# A nanobody against the DjlA N-terminal domain-containing protein of Xanthomonadaceae

The surface covered by this nanobody was largely helical, with hydrophobic patches set among arginines and glutamines, and it continued into a loop and a short strand. It belonged to a co-chaperone DjlA N-terminal domain-containing protein from Xanthomonadaceae. All structures were computer models, and all effects on binding were predicted from them rather than measured.

Target sequence: MMDVPNCLLKAIRDYRAQHALPQPFSECLDRLEAQGFSLLREPAASDRGVRWHAAGFVVHYVALALDDHRVSEREMGNILALKRIYRLDEGDLLALQRQAIADLLRLETAKLLADERVDDLELMHQADLQRALGLGYDEYLRLTRDSIRPVVEQMLEEARGGSGQRQDEIIRRLQALQTVLRVDRATMTAIWPD

Starting nanobody: QVQLVESGGGLVQPGGSLRLSCAASGFTISTYDMSWVRQAPGEGFEWVSSILFDGSTYDGDSAKGRFTTSRDDAKNTLYLQMSNLQPEDTGVYYCATSFIFWDILDIFSWGQGTQVTVSS

Predicted complex (target, then binder):
Amino acid sequence: MMDVPNCLLKAIRDYRAQHALPQPFSECLDRLEAQGFSLLREPAASDRGVRWHAAGFVVHYVALALDDHRVSEREMGNILALKRIYRLDEGDLLALQRQAIADLLRLETAKLLADERVDDLELMHQADLQRALGLGYDEYLRLTRDSIRPVVEQMLEEARGGSGQRQDEIIRRLQALQTVLRVDRATMTAIWPD
Amino acid sequence: QVQLVESGGGLVQPGGSLRLSCAASGFTISTYDMSWVRQAPGEGFEWVSSILFDGSTYDGDSAKGRFTTSRDDAKNTLYLQMSNLQPEDTGVYYCATSFIFWDILDIFSWGQGTQVTVSS
């Protein structure tokens, strides 16, 4: 009997619940559930539909493996094993599942912005998430900047509706985000009329 | 209570200079990106310049090379030094608390304004 980790089983159940799966990929998840990380390779991995869902599943697993914007060495090994099982090379996650990655980066940034501790946004400089998703640092920053506009807009709306201390707090957190993301000053000058 | 009080406006001849002041109370001005905006008679608002919380300044096209925005944190006061004023610069000048992020400029509070008139 193979010992399948509870986190992997949770990821499989969550992914099935959130998606209407084509039968080829549902069968992929059946094999993964039965064998866990002892599965050496997925025989259907070259099917384009399977590849798309496999990449989405891996991104979902990364989201579950994150703890305070970090990935443990054990979970990093598991993520790499999933990539091997599904034959996903460096850059494949982004090529197949850009929106899922953008959503993950937005949600993780929103979590860090909600934290009451000062400078928790510095955790965005940790390499774990970039390595798990196969992103270079500049690409990670750019993709994060592109994905978080709704979060920034929501926080600004809250600041407008707030007063005094609440408004100051929200603005201070947005300033820290601006610093951590290395917002391009030239982009800021482009918003003003000619 | 947040208050912004602009002063220093007046009548000047073309080519003249003025220094506008904005006294802030109820908050620390270095918390915000502070902005100057203006409104000419019968027209909409025009962004003039900003000084960000970190001290960086950005100028609108009409201000470049002629206006300088600065801040005195000890006095909690924002300044706009205007030079080489032209009749097109006539209007009411407002100091505002704002926040600038990418292509977003949000204004939260502003004062009553101070009138600048450039006329022969």
């Amino acid at each position: 009997m193979m010992d399948v980790p509870n986190c992997l089983l949770k990821a499989i159940r969550d992914y099935r619940a959130q998606h209407a799966l084509p039968q080829p990929f549902s069968e992929c998840l059946d094999r993964l559930e039965a064998q866990g990380f002892s599965l050496l390779r997925e025989p259907a991995a070259s099917d384009r539909g399977v590849r798309w869902h496999a990449a989405g599943f891996v991104v979902h697993y990364v989201a579950l493996a994150l703890d305070d914007h970090r990935v443990s060495e054990r979970e990093m090994g598991n993520i790499l094993a999933l990539k091997r099982i599904y034959r996903l090379d460096e850059g494949d996650l982004l090529a197949l599942q850009r929106q899922a990655i953008a959503d993950l980066l937005r949600l993780e940034t929103a979590k860090l912005l909600a934290d009451e501790r000062v400078d928790d946004l510095e955790l965005m400089h940790q390499a774990d998430l970039q390595r798990a998703l196969g992103l270079g640092y500049d690409e990670y920053l750019r993709l994060t900047r592109d994905s978080i506009r709704p979060v920034v807009e929501q926080m600004l709306e809250e600041a407008r509706g707030g007063s005094g201390q609440r408004q100051d707090e929200i603005i201070r957190r947005l300033q820290a985000l601006q610093t951590v993301l290395r917002v391009d000053r030239a982009t800021m000058t482009a918003i003003w009329p000619d | 209570q947040v208050q912004l009080v602009e002063s220093g406006g007046g009548l000047v001849q073309p080519g003249g200079s003025l220094r506008l002041s904005c006294a802030a109370s109820g908050f620390t001005i270095s918390t915000y990106d502070m902005s100057w905006v203006r409104q000419a008679p019968g027209e909409g608002f025009e962004w003039v310049s900003s000084i960000l919380f970190d001290g960086s300044t950005y100028d609108g096209d009409s201000a470049k090379g002629r206006f300088t925005t600065s801040r005195d944190d000890a006095k909690n006061t924002l300044y706009l030094q205007m030079s080489n004023l032209q009749p097109e610069d006539t209007g009411v000048y407002y100091c505002a608390t704002s926040f600038i992020f990418w292509d977003i400029l949000d204004i939260f509070s502003w004062g009553q304004g101070t009138q600048v008139t450039v006329s022969s």

Numbering ran sequentially along each chain, not by an antibody scheme; below, residues up to 120 belong to the binder and higher numbers to the target. Each mutant was made from, and compared with, the best design so far, called the working design.

## The CDR3 tip and the flanking loops

In the presence of Phe101Thr, predicted binding to the target was enhanced. In CDR3, Phe101 had rested against the target's Val152, Leu177, Gln178 and Val183. Threonine gave up this packing and formed a hydrogen bond to Gln178, suggesting that a small polar group suited the site better than a bulky ring. The mutant became the working design.

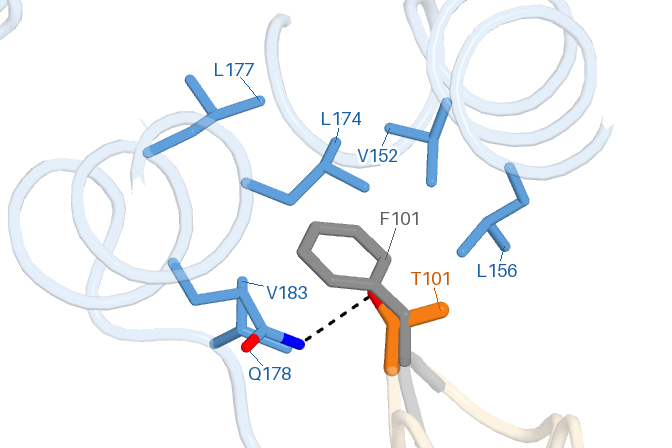
Phe101Thr near the target's Val152, Leu177, Gln178 and Val183, with the old side chain gray, the new one orange and target residues blue. These views use one predicted model apiece and draw its polar contacts as dashes; the text goes by what most predictions agree on, which may be fewer bonds.

When Thr31Phe + Asp33Glu + Leu105Phe were made, modelled recognition of the target deteriorated. In CDR1, Phe31 added packing against Arg172, while Glu33 found no lasting partner. In CDR3, Phe105 lay against Ile191 and Trp192 but lacked the backbone hydrogen bonds that Leu105 had made to Thr189 and Ile191. The binder's Asp103 also lost its links to Arg149 and Thr189. Weaker pairing with the target's strand was a plausible cause, though no swap could be blamed alone, and none was kept.

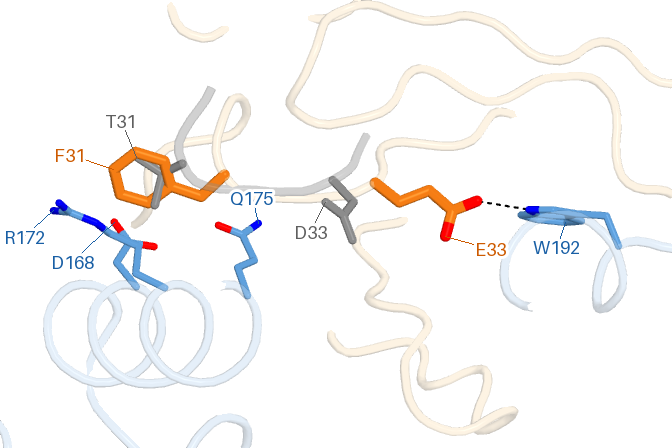
Thr31Phe + Asp33Glu, with the target's Asp168, Arg172, Gln175 and Trp192.

Swapping in Thr31Ile + Asp54Glu + Asp106Glu left the nanobody a much stronger predicted binder. Ile31 kept the contact with Asp168 and the backbone hydrogen bond to Gln175, and spread onto Ile171 and Arg172. Glu54, in CDR2, merely grazed Gln178. Glu106, in CDR3, retained the salt bridge to Arg160 and added packing against Leu156, Arg160 and Ile191. Fuller coverage of nonpolar surface probably helped, but this comparison could not divide the credit. All three swaps entered the working design.

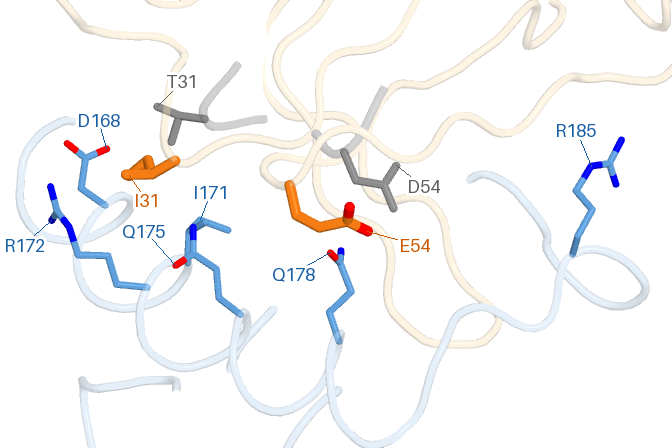
Thr31Ile + Asp54Glu, with the target's Asp168, Ile171, Arg172, Gln175, Gln178 and Arg185.

## CDR3 between the helices and the strand

With Asp103Glu present, computed binding appeared diminished. Asp103 had formed a salt bridge with Arg149, packed against Thr187 and paired its backbone with Thr189. Glutamate preserved only the salt bridge. The charge was unchanged, so the extra methylene probably kept the loop from satisfying helix and strand together. Aspartate stayed.

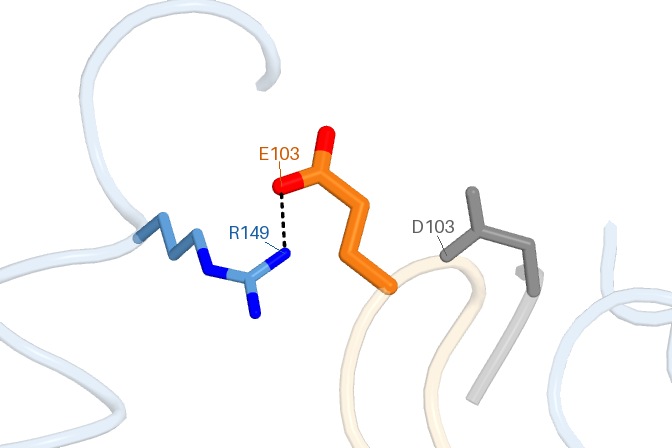
Asp103Glu beside the target's Arg149, with the old binder laid onto the new pose.

Once Thr101Ile was made, predicted recognition declined. Thr101 by now only brushed Val152, Leu156 and Val183, whereas isoleucine packed against Val152, Gln178 and Val183 and made a backbone hydrogen bond with Arg185. Elsewhere, however, the binder's Trp47 and Asp61 lost hold of Arg185, and Ile100 left Met188. Filling this space seemed to come at the expense of neighbouring contacts, and threonine was retained.

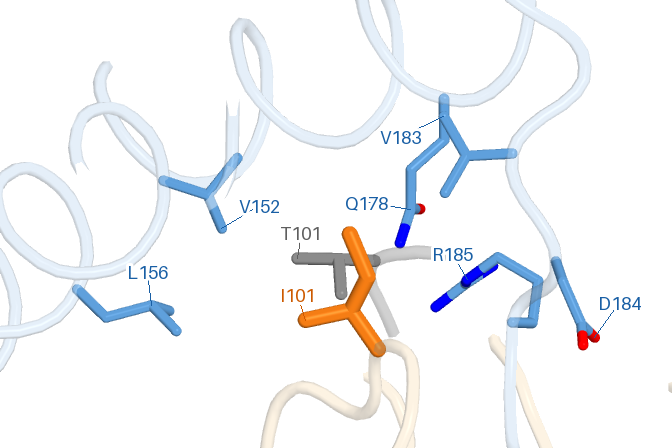
Thr101Ile among the target's Val152, Leu156, Gln178, Val183 and Arg185.

Swapping in Glu106Asp made the nanobody a far weaker binder in the model. Aspartate still formed the salt bridge to Arg160, but the packing against Leu156, Arg160 and Ile191 disappeared, and the binder's Leu52 and Phe53 came away from Gln178. This reversal isolated one of the three earlier swaps and implied that glutamate's extra reach mattered considerably. Glu106 remained.

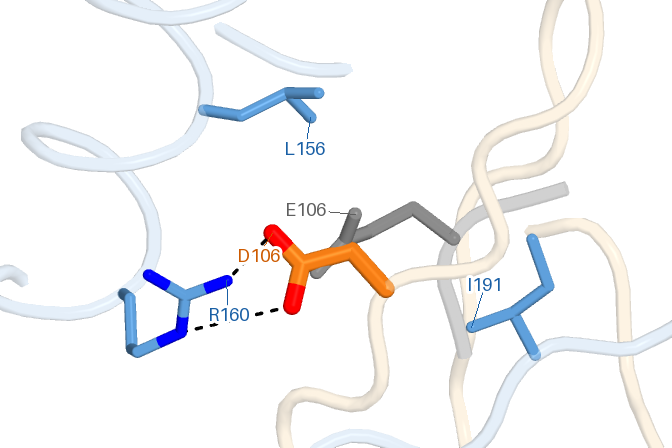
Glu106Asp with the target's Leu156, Arg160 and Ile191.

## The strand edge and the glutamine-bearing helix

In the presence of Asp33Glu + Leu52Tyr + Leu105Asp, predicted binding fell sharply, and the nanobody shifted on the target. Glu33 lost aspartate's hydrogen bond to Gln178, and Tyr52, in CDR2, lay against Arg185 instead of Gln178. Leu105 had packed against Met188 and Ala190 while pairing with the strand; Asp105 made no stable contact. A carboxylate is a poor match for such nonpolar neighbours, although the other swaps may have contributed. All three were discarded.

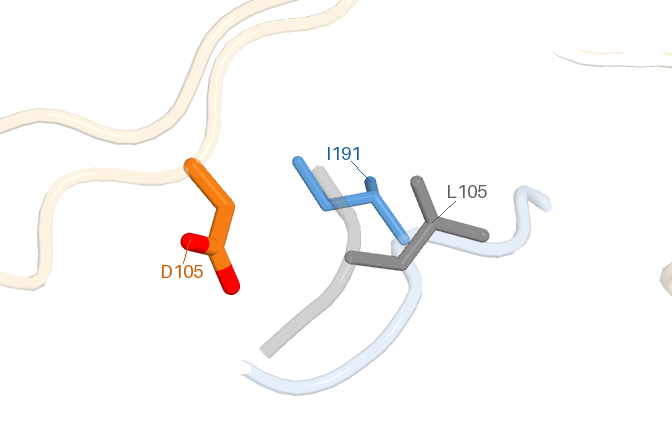
Leu105Asp near the target's Ile191, with the old binder laid onto the new pose.

When Tyr32Arg + Thr101Phe + Leu105Phe were introduced, modelled recognition deteriorated greatly, again with a shift in pose. Arg32, in CDR1, formed a salt bridge with Asp168 but lost tyrosine's packing against Gln167. Phe101 returned to Val152, Gln178 and Val183, while Phe105 abandoned the strand pairing for Trp192 and Pro193. Two added rings may have pushed CDR3 out of its seat. The working design was unchanged.

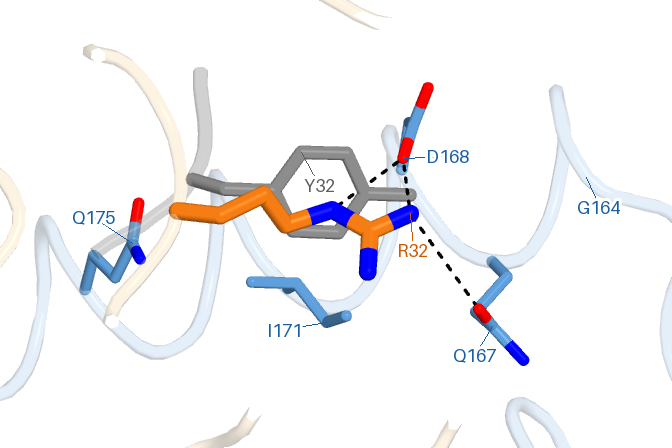
Tyr32Arg with the target's Gln167, Asp168, Ile171 and Gln175.

Swapping in Ile104Leu left a weaker predicted binder. In CDR3, Ile104 had packed against Ile191, whereas leucine only skimmed that residue, Arg149 and Glu153. The two side chains are isomers, so the fit probably depended on isoleucine's branch close to the backbone. Isoleucine was kept.

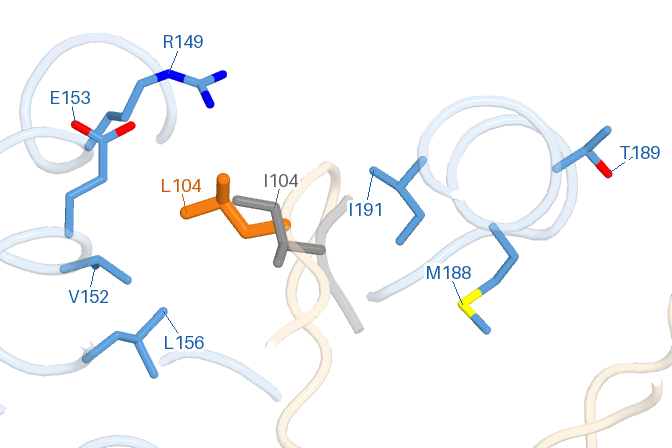
Ile104Leu near the target's Arg149, Glu153 and Ile191.

With Phe53Leu + Asp103Leu + Leu105Ile present, computed binding was greatly diminished and the pose moved. Leu53, in CDR2, held Gln175 but not Gln178. Leu103 touched Arg149 without being able to form a salt bridge, and Ile105 moved to Trp192. Both CDR3 positions lost their backbone bonds to the strand, a likely source of the decline, though no swap was isolated. The mutant was set aside.

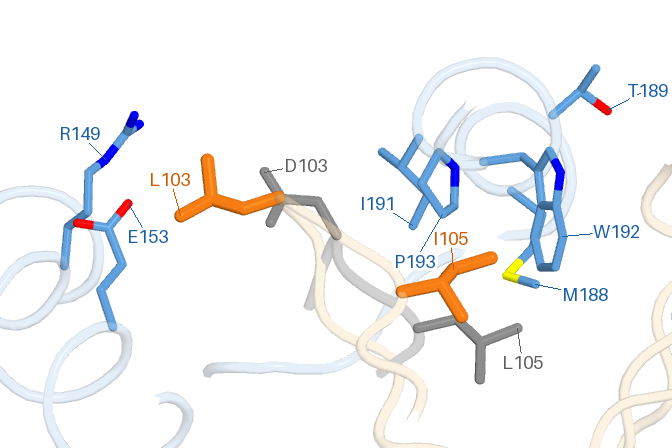
Leu105Ile + Asp103Leu, with the target's Arg149, Met188, Thr189, Ile191 and Trp192.

## The helical face around Ile171 and Arg160

When Ile31Ser + Tyr32Arg + Tyr58Leu were made, predicted recognition worsened. Ser31 kept the backbone hydrogen bond to Gln175 but shed the packing against Asp168, Ile171 and Arg172. Arg32 paired with Asp168 and lost Gln167, while Leu58, in CDR2, retained Arg185 but lost Val183. The new salt bridge apparently could not repay these combined losses, and the swaps were dropped.

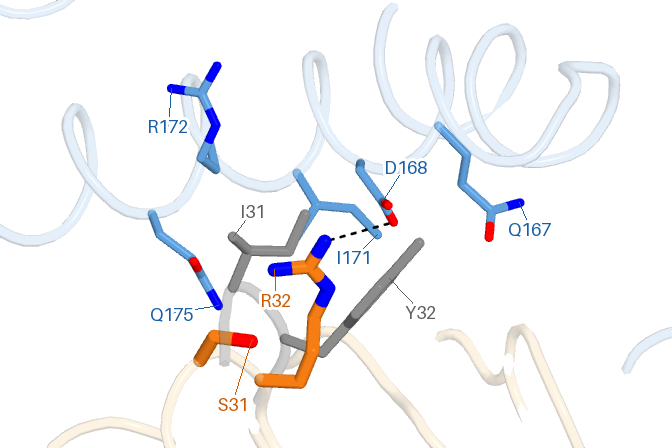
Tyr32Arg + Ile31Ser, with the target's Gln167, Asp168, Ile171, Arg172 and Gln175.

Swapping in Glu106Tyr left an about equally good binder, by prediction. Tyrosine gave up the salt bridge to Arg160 yet still packed against Leu156, Arg160 and Ile191. Since aspartate had kept the bridge, lost the packing and fared much worse, reach seemed more important here than charge. With no clear gain, glutamate stayed.

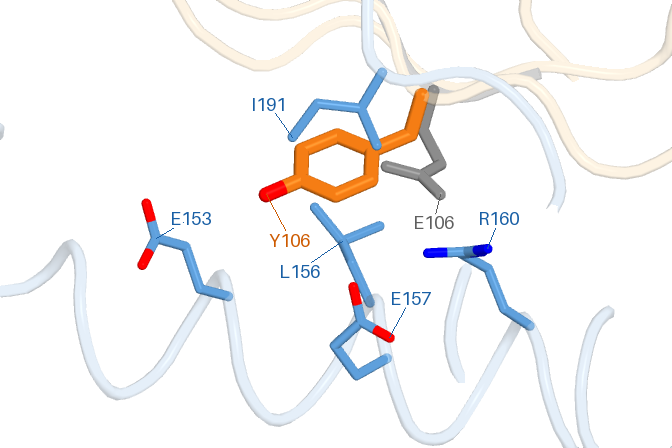
Glu106Tyr with the target's Leu156, Arg160 and Ile191.

In the presence of Phe53Leu + Tyr58Glu + Phe108Glu, predicted binding was severely diminished. The model could not place this mutant reliably, so its contacts offered no explanation. Previously, Phe53 had covered Gln175 and Gln178, Tyr58 had covered Val183 and Arg185, and Phe108, in CDR3, had lain across Ala159, Arg160, Gln167 and Ile171. Removing three aromatic rings presumably cost too much packing, and none of the swaps was kept.

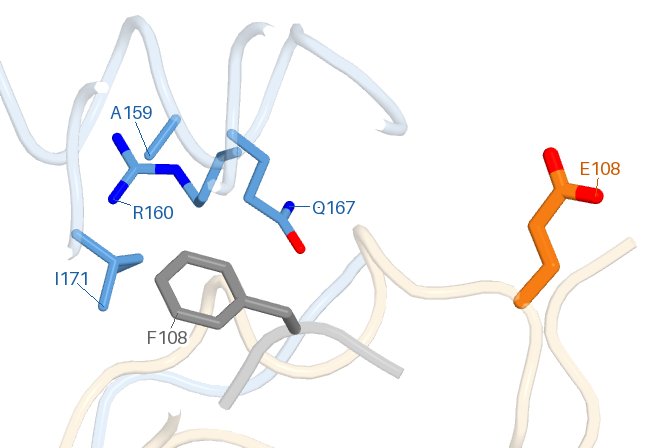
Phe108Glu laid onto the earlier design's pose, with the target's Ala159, Arg160, Gln167 and Ile171.

## Around Gln178 and Arg185

Once Thr101Arg was made, modelled recognition deteriorated. In place of threonine's light touches, arginine formed a salt bridge with Glu153 and packed against Leu156. Meanwhile the binder's Asp33 and Leu52 lost Gln178, and Trp47 lost Arg185. As with isoleucine, a larger side chain appeared to gain locally while unsettling the wider interface. Thr101 remained.

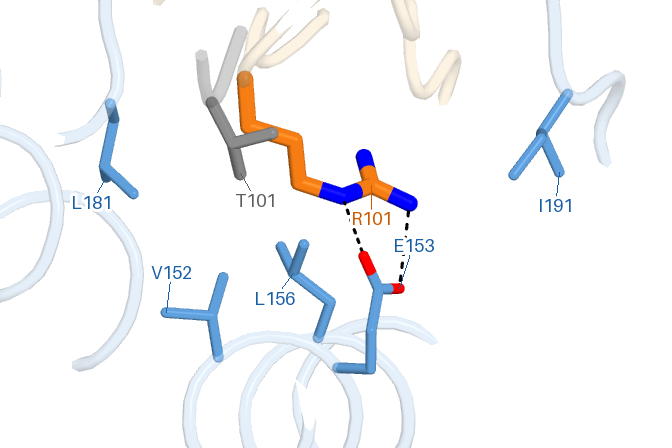
Thr101Arg with the target's Val152, Glu153, Leu156 and Leu181.

Swapping in Asp59Glu left predicted binding about the same. This CDR2 position formed a hydrogen bond to Arg185 through its backbone both before and after, which probably explained its indifference to side-chain length. The swap was not adopted.

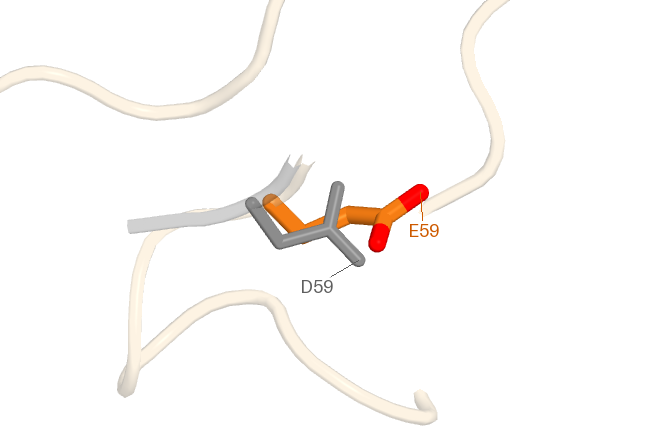
Asp59Glu, with no target residue close enough to be drawn.

With Phe99Trp present, computed binding was much diminished. In CDR3, Phe99 had packed against Ile171, Leu174, Gln175 and Gln178; tryptophan kept all four and added Leu156. However, the binder's Asp33 and Leu52 turned from Gln178 to Arg185, which gained a salt bridge with Glu54 and lost Trp47. The larger ring probably forced a less favourable seating, and phenylalanine was retained.

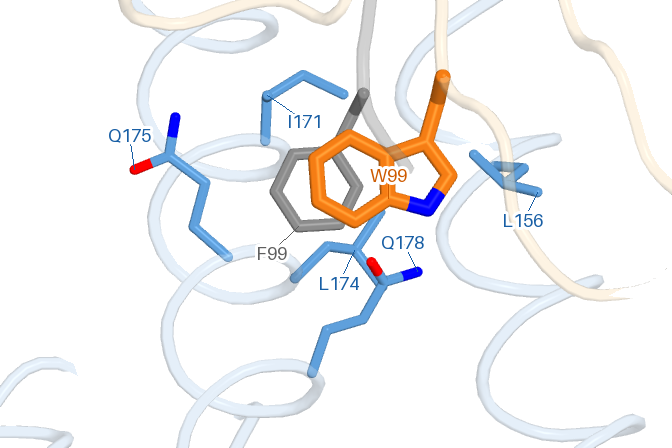
Phe99Trp among the target's Leu156, Ile171, Leu174, Gln175 and Gln178.

## What the surface favoured

The best design overall carried Thr31Ile + Asp54Glu + Phe101Thr + Asp106Glu. It was predicted to bind far better than the starting nanobody, although its modelled interface was only moderately certain.

Final nanobody: QVQLVESGGGLVQPGGSLRLSCAASGFTISIYDMSWVRQAPGEGFEWVSSILFEGSTYDGDSAKGRFTTSRDDAKNTLYLQMSNLQPEDTGVYYCATSFITWDILEIFSWGQGTQVTVSS

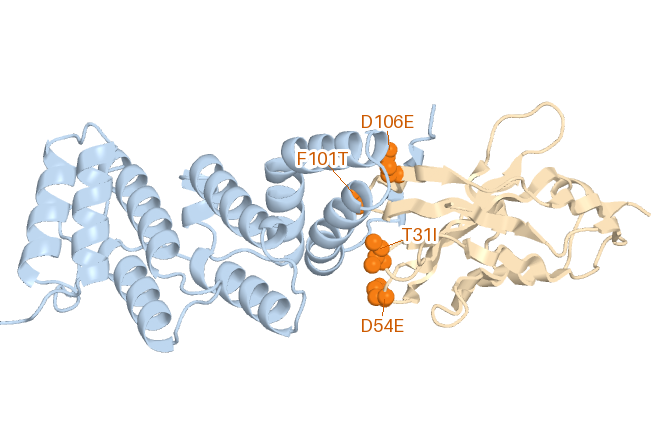
The whole final complex, with the target pale blue, the binder pale orange and the side chains that differ from the start as orange spheres.

The predictions favoured a CDR3 that bridged the target's helices and strand. This took phenylalanine at binder position 99, a small threonine at 101, a short acid at 103 facing Arg149, isoleucine at 104, and a side chain at 106 long enough to reach Leu156 and Ile191, either glutamate or tyrosine. Trp102, never varied, packed between Arg145 and Val152 and against Leu181.

Mutants with several swaps gave less direct support for leucine at 105, where every replacement accompanied lost strand pairing, and for Ile31, Tyr32 and Asp33 along the helix from Gln167 to Gln178. The same held for aromatic rings at 53, 58 and 108. The value of Glu54 was unresolved, and position 59 accepted either acid.

The changes to avoid, by prediction, were extra bulk at 99 or 101, a longer acid at 103, a shorter one at 106, and anything that loosened the backbone pairing with Thr189 and Ile191. New salt bridges did not make up for losses in the surrounding fit.